# Substitutions in a nanobody against a GyrI-like domain-containing protein

The target is a GyrI-like domain-containing protein from a Chloroflexota bacterium.

Target sequence: MTNDGLVRLDPIDVMYVRDVGSPGAEAFAELEAAVGLRGRRFYGVFDPRSARYRACVRRHQDDDPAGLGLRGATIAGGLYATERLRGDYDELIARIAPTFEAMVARHGGDPARPSIEFYRRHDEIVLYLPVSES

Starting nanobody, numbered sequentially: QVQLVESGGGVVQPGRSLRLSCAASGFTKSMDIIGWYRQAPGKQRELVASIFVLYDIINYADSVKGRFTISRDNSKNTMYLQMNSLKPEDTAVYYCAKREVYNPIGGNTYWGQGTQVTVSS

Predicted starting complex, target first:
Amino acid sequence: MTNDGLVRLDPIDVMYVRDVGSPGAEAFAELEAAVGLRGRRFYGVFDPRSARYRACVRRHQDDDPAGLGLRGATIAGGLYATERLRGDYDELIARIAPTFEAMVARHGGDPARPSIEFYRRHDEIVLYLPVSES
Amino acid sequence: QVQLVESGGGVVQPGRSLRLSCAASGFTKSMDIIGWYRQAPGKQRELVASIFVLYDIINYADSVKGRFTISRDNSKNTMYLQMNSLKPEDTAVYYCAKREVYNPIGGNTYWGQGTQVTVSS
Repeated sequence: MTNDGLVRLDPIDVMYVRDVGSPGAEAFAELEAAVGLRGRRFYGVFDPRSARYRACVRRHQDDDPAGLGLRGATIAGGLYATERLRGDYDELIARIAPTFEAMVARHGGDPARPSIEFYRRHDEIVLYLPVSES
Repeated sequence: QVQLVESGGGVVQPGRSLRLSCAASGFTKSMDIIGWYRQAPGKQRELVASIFVLYDIINYADSVKGRFTISRDNSKNTMYLQMNSLKPEDTAVYYCAKREVYNPIGGNTYWGQGTQVTVSS
């Protein structure tokens, strides 16, 4: 962990349009059109077992996914390795894959749970890799 | 530059076998999903088999489970699809593909040119 290595997350309730392959840009655009950007948290969620990707937005208590044309899901809580990426957006996107690879090499990864990309700001992405608890 | 070249397609009778090969530059990355897709006339392209290299997780379409086997040889940078017990419904153009999965906004799927597989009496 060395301070920023590992965190325990609570489950995250989310809404999404559909499972997609790659890339997910159309799904993020549809999601943003449905809920708007203000006050919203967006996540990329990749399941390595099914190879499916979900563009997700955090569900607020007042949200009605069906009324918005969206599906509901919960991202599992538990132990995650974490890395914060800051910088120019295009460079951040290119760093996602090698950063996850390094996290897997260091922590082993738990492929039974999805990886998470938290798009915190245009210049900041926080990565979460599920890891097995001992 | 990613280049993918398929080979091994042909015309065969039902119940016979074929082995497809995909030679690729750059197939050594662990963060990719590599695999085979197929497209029959008038249908959408569909996944046949894939490997997520990082975890060595293999997926098959339900229609080919138990008959097709995906494999790879890293020393030759080559991926294979062994197709046994072929049926007329397996007739399609088969494409090898490489998909960048941890680049969700800018990630690409790279496709080969395709190789025809025809299963007919």

All structures and outcomes described here are computed predictions, not measurements.

## Asn59→Ser + Arg99→Asp

The starting nanobody serves as the first template, the best design so far. Its Asn59, in CDR2, hydrogen-bonds to the backbone of target Arg49. Its Arg99, in CDR3, lies against target Gly21 and Ser22 and bonds to the backbone of Ala51.

The candidate ranks far lower and is set aside. No reliable binding pose emerges. The shorter side chains may fail to reach the target backbone, though neither substitution can be blamed alone.

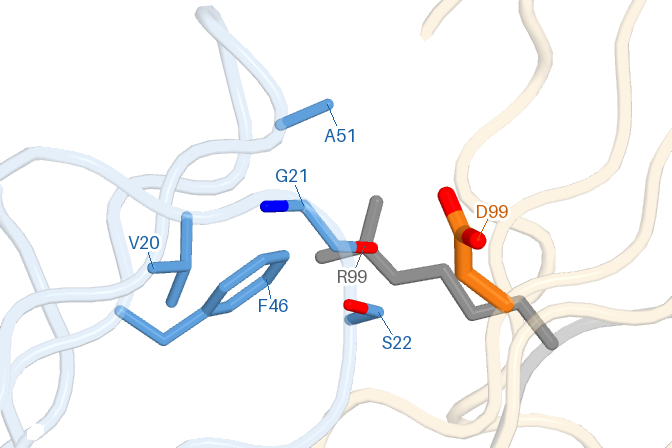
Arg99→Asp near target Gly21, Ser22 and Ala51, with the old side chain gray, the new one orange and target residues blue. Dashes in these pictures mark polar contacts in a single prediction; the discussion ignores those that don't recur across predictions.

## Ile105→Ala + Gly107→Glu

In CDR3, binder Ile105 only grazes target Pro23, Ala25, Tyr89 and Ile93, while binder Gly107 brushes that same proline.

Predicted affinity is about unchanged, and the template stays. Neither new residue keeps a steady contact. Binder Tyr102 leaves target Phe46, gaining contact with Pro23 and a hydrogen bond to Glu117. In this template, the substituted positions appear to contribute little.

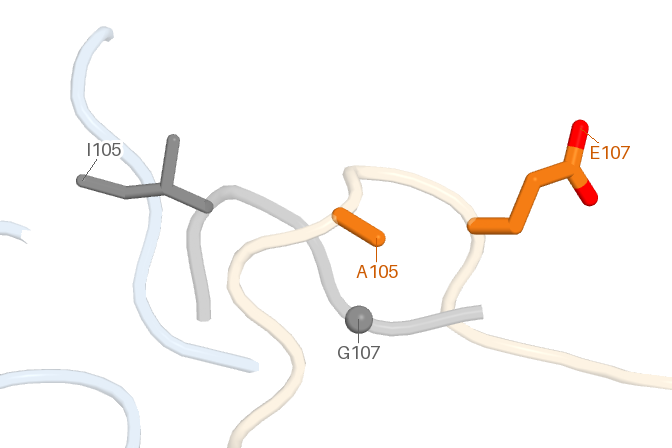
Ile105→Ala + Gly107→Glu, with the old binder overlaid on the new pose and no target residue near enough to draw.

## Arg99→Glu + Tyr102→Gly

Binder Arg99 engages target Gly21, Ser22 and Ala51. Further along CDR3, Tyr102 rests on a nonpolar patch formed by target Phe46, Ile96, Ala97 and Phe100.

The pair is predicted to weaken binding and is dropped. Glu99 only skims target Gly21 and Ser22, and Gly102 scarcely reaches target Ile96. A carboxylate cannot donate hydrogen bonds as arginine does, which may explain the decline, although the missing ring could also contribute.

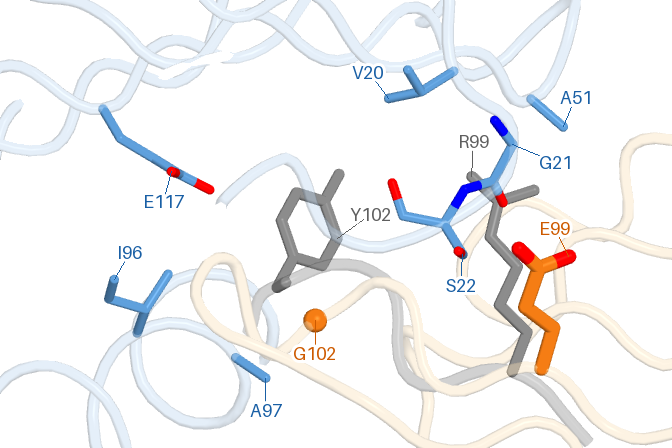
Arg99→Glu + Tyr102→Gly among target Gly21, Ser22, Ala51, Ile96 and Ala97.

## Pro104→Gly

Binder Pro104, in CDR3, sits against target Tyr119 and shares a backbone hydrogen bond with target Gly24.

This candidate outperforms the template in silico and replaces it. The Gly104 backbone bonds to target Glu117, and neighbouring binder Ile105 settles onto target Ala25 and Phe28. Binder Met31 and Tyr55 lose contact with target Ala97 and Val104, respectively. Proline restricts backbone angles, so glycine probably frees the loop to seat its isoleucine.

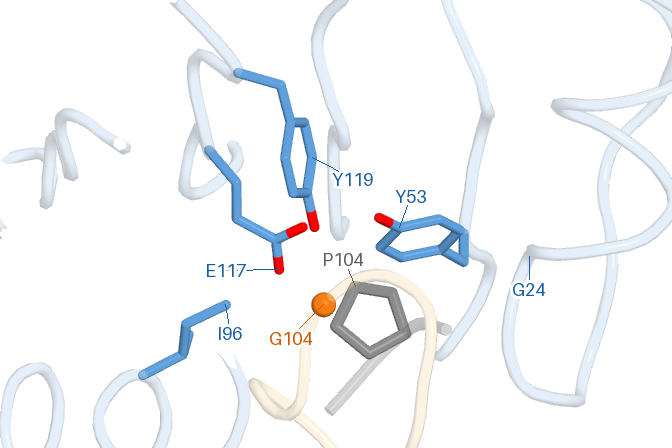
Pro104→Gly beside target Gly24, Glu117 and Tyr119.

## Lys29→Ser + Tyr102→Gly

Binder Lys29, in CDR1, has no lasting target contact. Binder Tyr102 now touches target Phe46, Ala97, Phe100 and Ser115, and its backbone bonds to that of Ala97.

Predicted affinity rises, and both substitutions enter the template. Gly102 keeps the backbone bond, while Ser29 lightly touches target Ala97 and Glu101. The backbone of binder Ser30 gains a bond to Glu101 and binder Met31 regains Ala97, though binder Gly104 loses its bond to target Glu117.

CDR1 may now sit better against the target helix, but the credit cannot be divided. The tyrosine ring is dispensable here, which hints that Arg99→Glu caused the earlier decline, although that template was different.

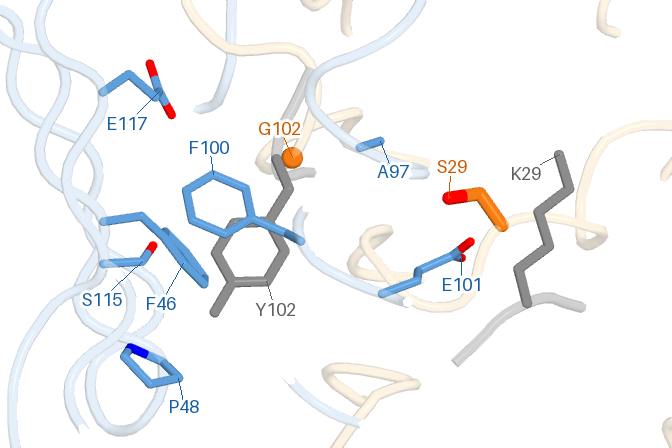
Lys29→Ser + Tyr102→Gly with target Phe46, Ala97, Phe100 and Glu101.

## Ile57→Glu

Binder Ile57, in CDR2, leans on Pro48 and Arg49 of a target loop.

The candidate ranks lower, so isoleucine stays. Glu57 forms a salt bridge with target Arg49 but gives up Pro48. An ion pair at the surface competes with water, and this one probably fails to repay the lost nonpolar contact.

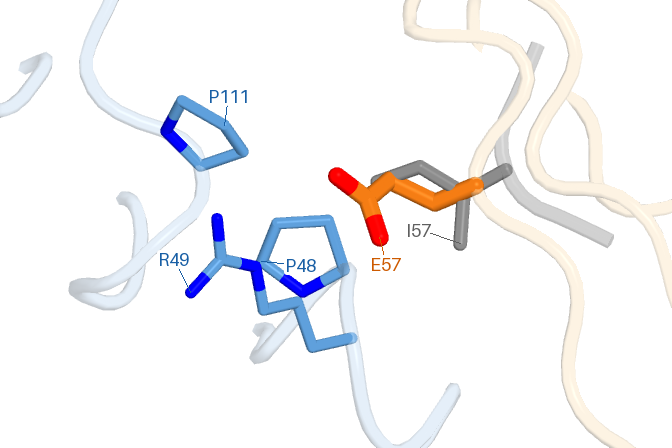
Ile57→Glu near target Pro48, Arg49 and Pro111.

## Ile33→Val + Leu54→Ile

Binder Ile33, in CDR1, contacts target Phe46 and Ala51. Binder Leu54, in CDR2, meets target Val104.

Together these substitutions are predicted to strengthen binding, and both are carried forward. Val33 keeps the same partners with a smaller side chain, while Ile54 adds target Glu101 to its contact with Val104. The chemistry hardly changes, so a closer match of shape is the likely cause, at either position or both.

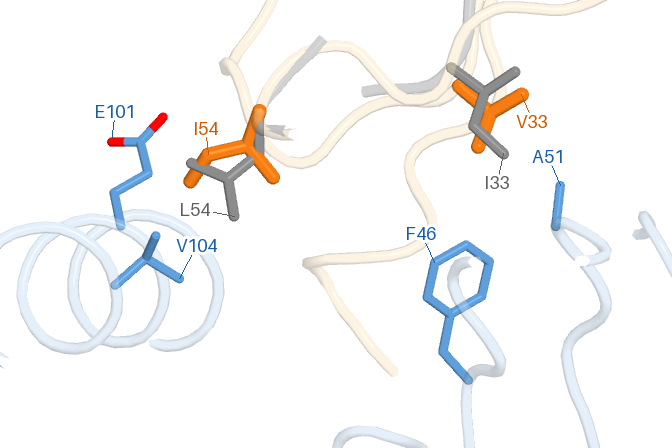
Ile33→Val + Leu54→Ile with target Phe46, Ala51, Glu101 and Val104.

## Phe52→Ser + Gly104→Phe

The ring of binder Phe52, in CDR2, lies against target Phe46 and Pro48. Binder Gly104 makes only glancing contact with target Gly24, Tyr53, Glu117 and Tyr119.

Predicted affinity falls sharply, and the template stands. Ser52 touches target Pro48 and bonds to its backbone but loses Phe46. Phe104 reaches target Phe28, Tyr89, Ile93, Ile96 and Tyr119 and forms a backbone bond with Gly24. Meanwhile, binder Ile54, Tyr55 and Gly102 lose their links to target Glu101, Val104 and Ala97, respectively. The new contacts evidently do not compensate: removing the CDR2 ring, adding bulk in CDR3, or both may disturb the fit along the helix.

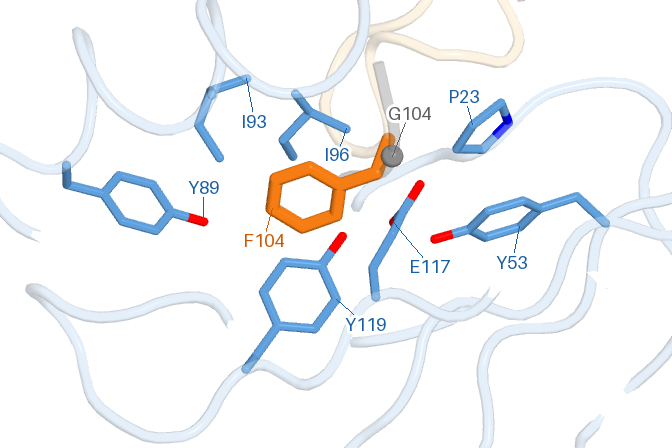
Gly104→Phe among target Tyr89, Ile93, Ile96 and Tyr119.

## Val101→Trp

Binder Val101, in CDR3, presses against target Phe46.

The candidate underperforms in silico by a wide margin and is discarded. Trp101 lies on target Ala97 instead, and the backbone bonds from binder Ser30, Gly102 and Ile105 to target Glu101, Ala97 and Ala25 disappear. The indole seems too large for the valine's place, with effects that spread to CDR1.

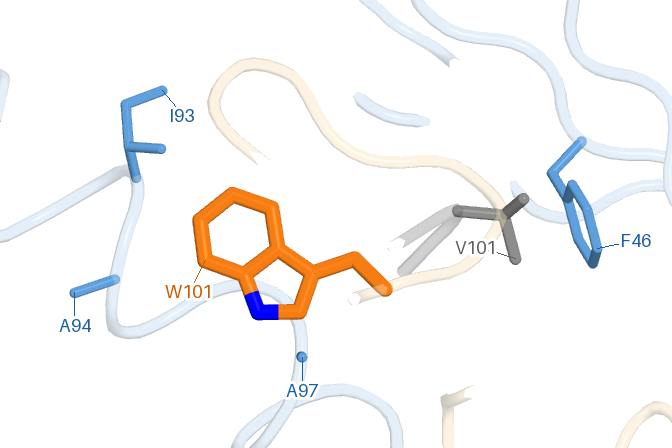
Val101→Trp near target Phe46, Ile93 and Ala97.

## Val33→Met

In CDR1, binder Val33 spans target Phe46 and Ala51.

With methionine the design ranks lower, and valine is retained. Met33 keeps only target Ala51. Valine and isoleucine both reach Phe46, suggesting that a compact, β-branched side chain suits this spot better than a long, flexible one. Binder Ser30 also loses its backbone bond to target Glu101.

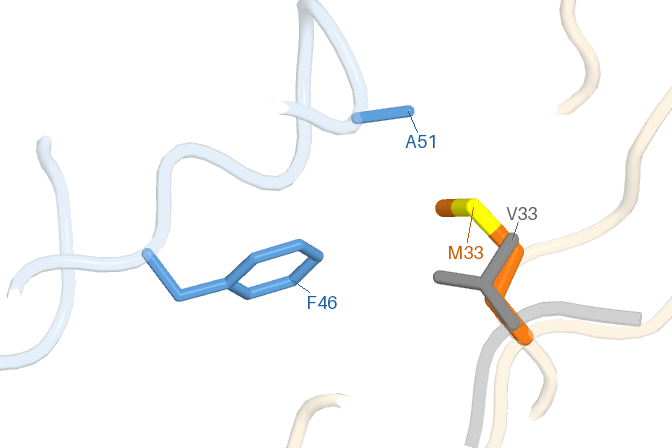
Val33→Met beside target Phe46 and Ala51.

## Ile105→Thr

Binder Ile105 now nestles against target Ala25, Phe28 and Tyr119, and its backbone hydrogen-bonds to Ala25 and Tyr119.

Predicted affinity falls, leaving the template unchanged. Thr105 retains target Phe28 and Tyr119 and adds a hydrogen bond to Tyr89, but loses both the packing and the bond at Ala25. A hydroxyl is apparently a poor exchange for nonpolar surface in this largely aromatic site.

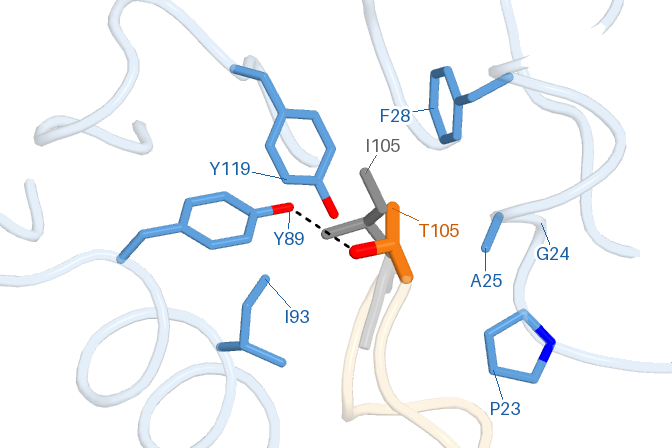
Ile105→Thr among target Ala25, Phe28, Tyr89 and Tyr119.

## Val101→Ile + Gly104→Phe

In CDR3, binder Val101 contacts target Phe46, while binder Gly104 skims target Gly24, Tyr53, Glu117 and Tyr119.

The combination is predicted to weaken binding greatly and is not kept. Ile101 still meets target Phe46, Phe104 rests on target Tyr53, and binder Asn103 picks up target Ile93. However, binder Ile105 loses its backbone bonds, and binder Val33 parts from Phe46. Phe104 is the likelier culprit, since it recurs in another steep decline, but it is not tested alone.

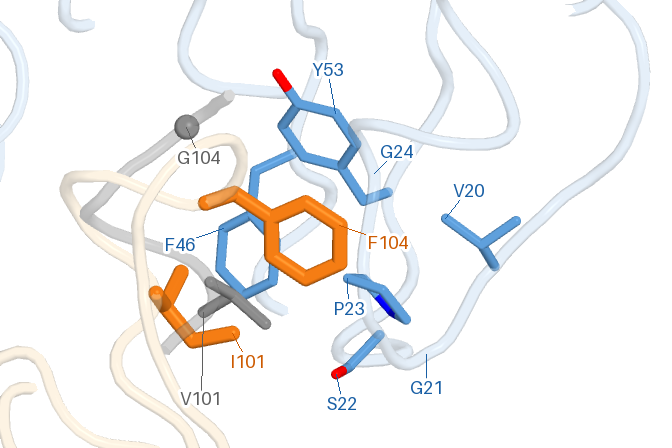
Val101→Ile + Gly104→Phe with target Gly24, Phe46 and Tyr53.

## Gly104→Glu + Ile105→Ala

Binder Gly104 lies lightly against target Glu117 and its surroundings, while binder Ile105 holds target Ala25, Phe28 and Tyr119.

This candidate ranks far below the template, which remains in place. Glu104 makes a backbone bond with target Ala25, but Ala105 keeps only faint contacts, and binder Gly102 loses its bond to target Ala97. Alanine was tolerated earlier, when Ile105 was hardly engaged; the same truncation now probably removes an anchor. Added bulk and negative charge near target Glu117 may also contribute.

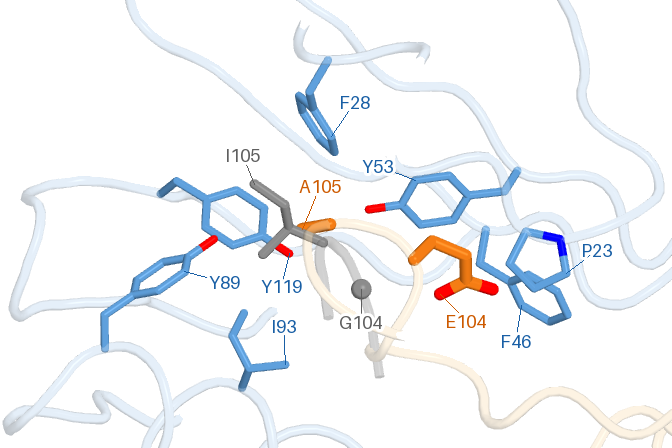
Gly104→Glu + Ile105→Ala near target Phe28, Tyr53, Tyr89 and Tyr119.

## Ser29→Tyr + Met31→Gln

In CDR1, binder Ser29 hydrogen-bonds to target Glu101, and binder Met31 lies across target Ala97, Phe100 and Glu101.

A steep fall in predicted affinity rules the pair out. Tyr29 touches target Pro98 instead, and Gln31 retains only Phe100. Binder Val33, Ile54 and Tyr55 lose target Ala51, Glu101 and Val104, respectively. Either the bulky ring or the polar amide could unseat CDR1 and shift its neighbours.

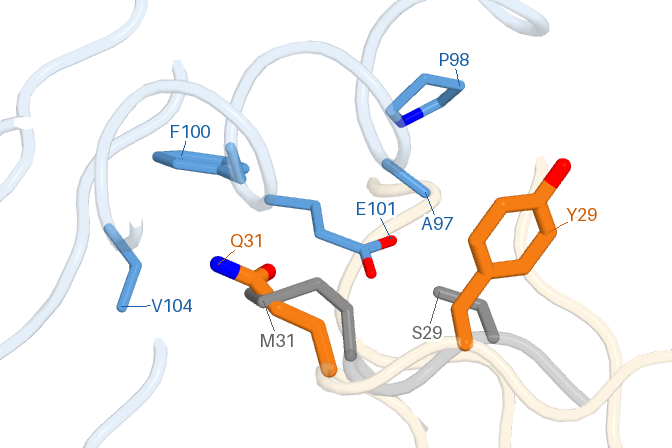
Ser29→Tyr + Met31→Gln along target Ala97, Pro98, Phe100 and Glu101.

## Ile54→Trp

Binder Ile54, in CDR2, fits against Glu101 and Val104 of the target helix.

Tryptophan heavily underperforms in silico, so the template keeps isoleucine. Trp54 holds target Val104 but not Glu101, and binder Met31 loses target Ala97. The large ring plausibly prevents a close approach to the helix.

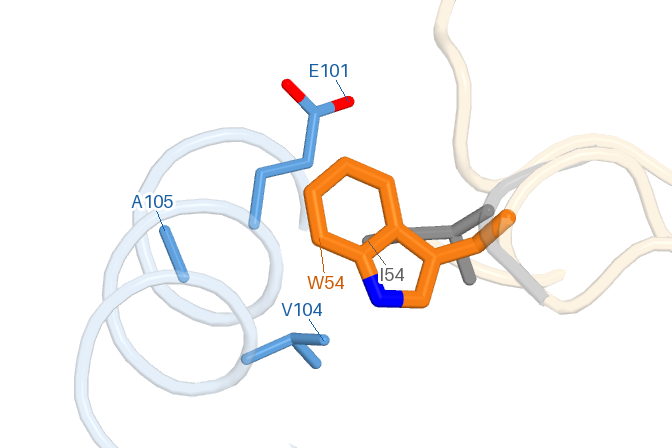
Ile54→Trp beside target Glu101, Val104 and Ala105.

## The resulting design

The best design carries Lys29→Ser + Ile33→Val + Leu54→Ile + Tyr102→Gly + Pro104→Gly. It ranks far higher than the start, and its interface is predicted with confidence.

Final sequence: QVQLVESGGGVVQPGRSLRLSCAASGFTSSMDVIGWYRQAPGKQRELVASIFVIYDIINYADSVKGRFTISRDNSKNTMYLQMNSLKPEDTAVYYCAKREVGNGIGGNTYWGQGTQVTVSS

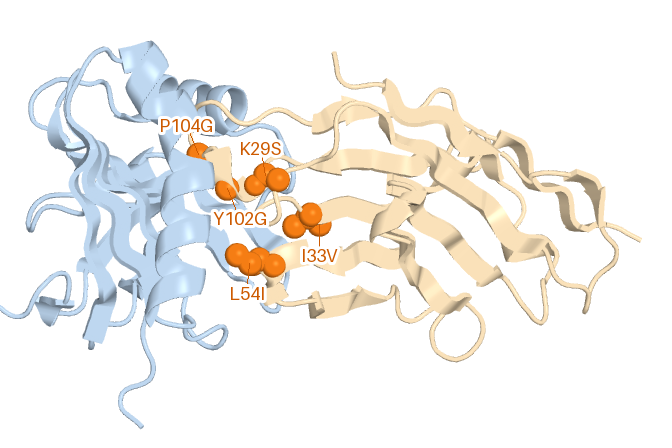
The final complex, with the target pale blue, the binder pale orange and side chains that differ from the start as orange spheres.

## What this target wants from a binder

Around target Phe46, Pro48 and Ala51, the predictions favor closely fitted nonpolar side chains: valines at binder positions 33 and 101, isoleucine at 57 and probably the ring of Phe52. Binder Asn59 and Arg99 add hydrogen bonds to the target backbone and appear worth keeping, though the evidence comes from paired substitutions.

Along the target helix from Ala97 to Val104, the favored binder presents Ser29 and Ser30 for hydrogen bonds to Glu101, with Met31, Ile54 and Tyr55 supplying packing. In CDR3, glycine suffices at 102, and glycine at 104 seems to let Ile105 anchor against target Ala25, Phe28 and Tyr119.

The predictions disfavor tryptophan at binder positions 54 and 101, methionine at 33, and proline or, less certainly, large side chains at 104. They also disfavor trading the nonpolar contacts of Ile57 or Ile105 for a new salt bridge or hydrogen bond.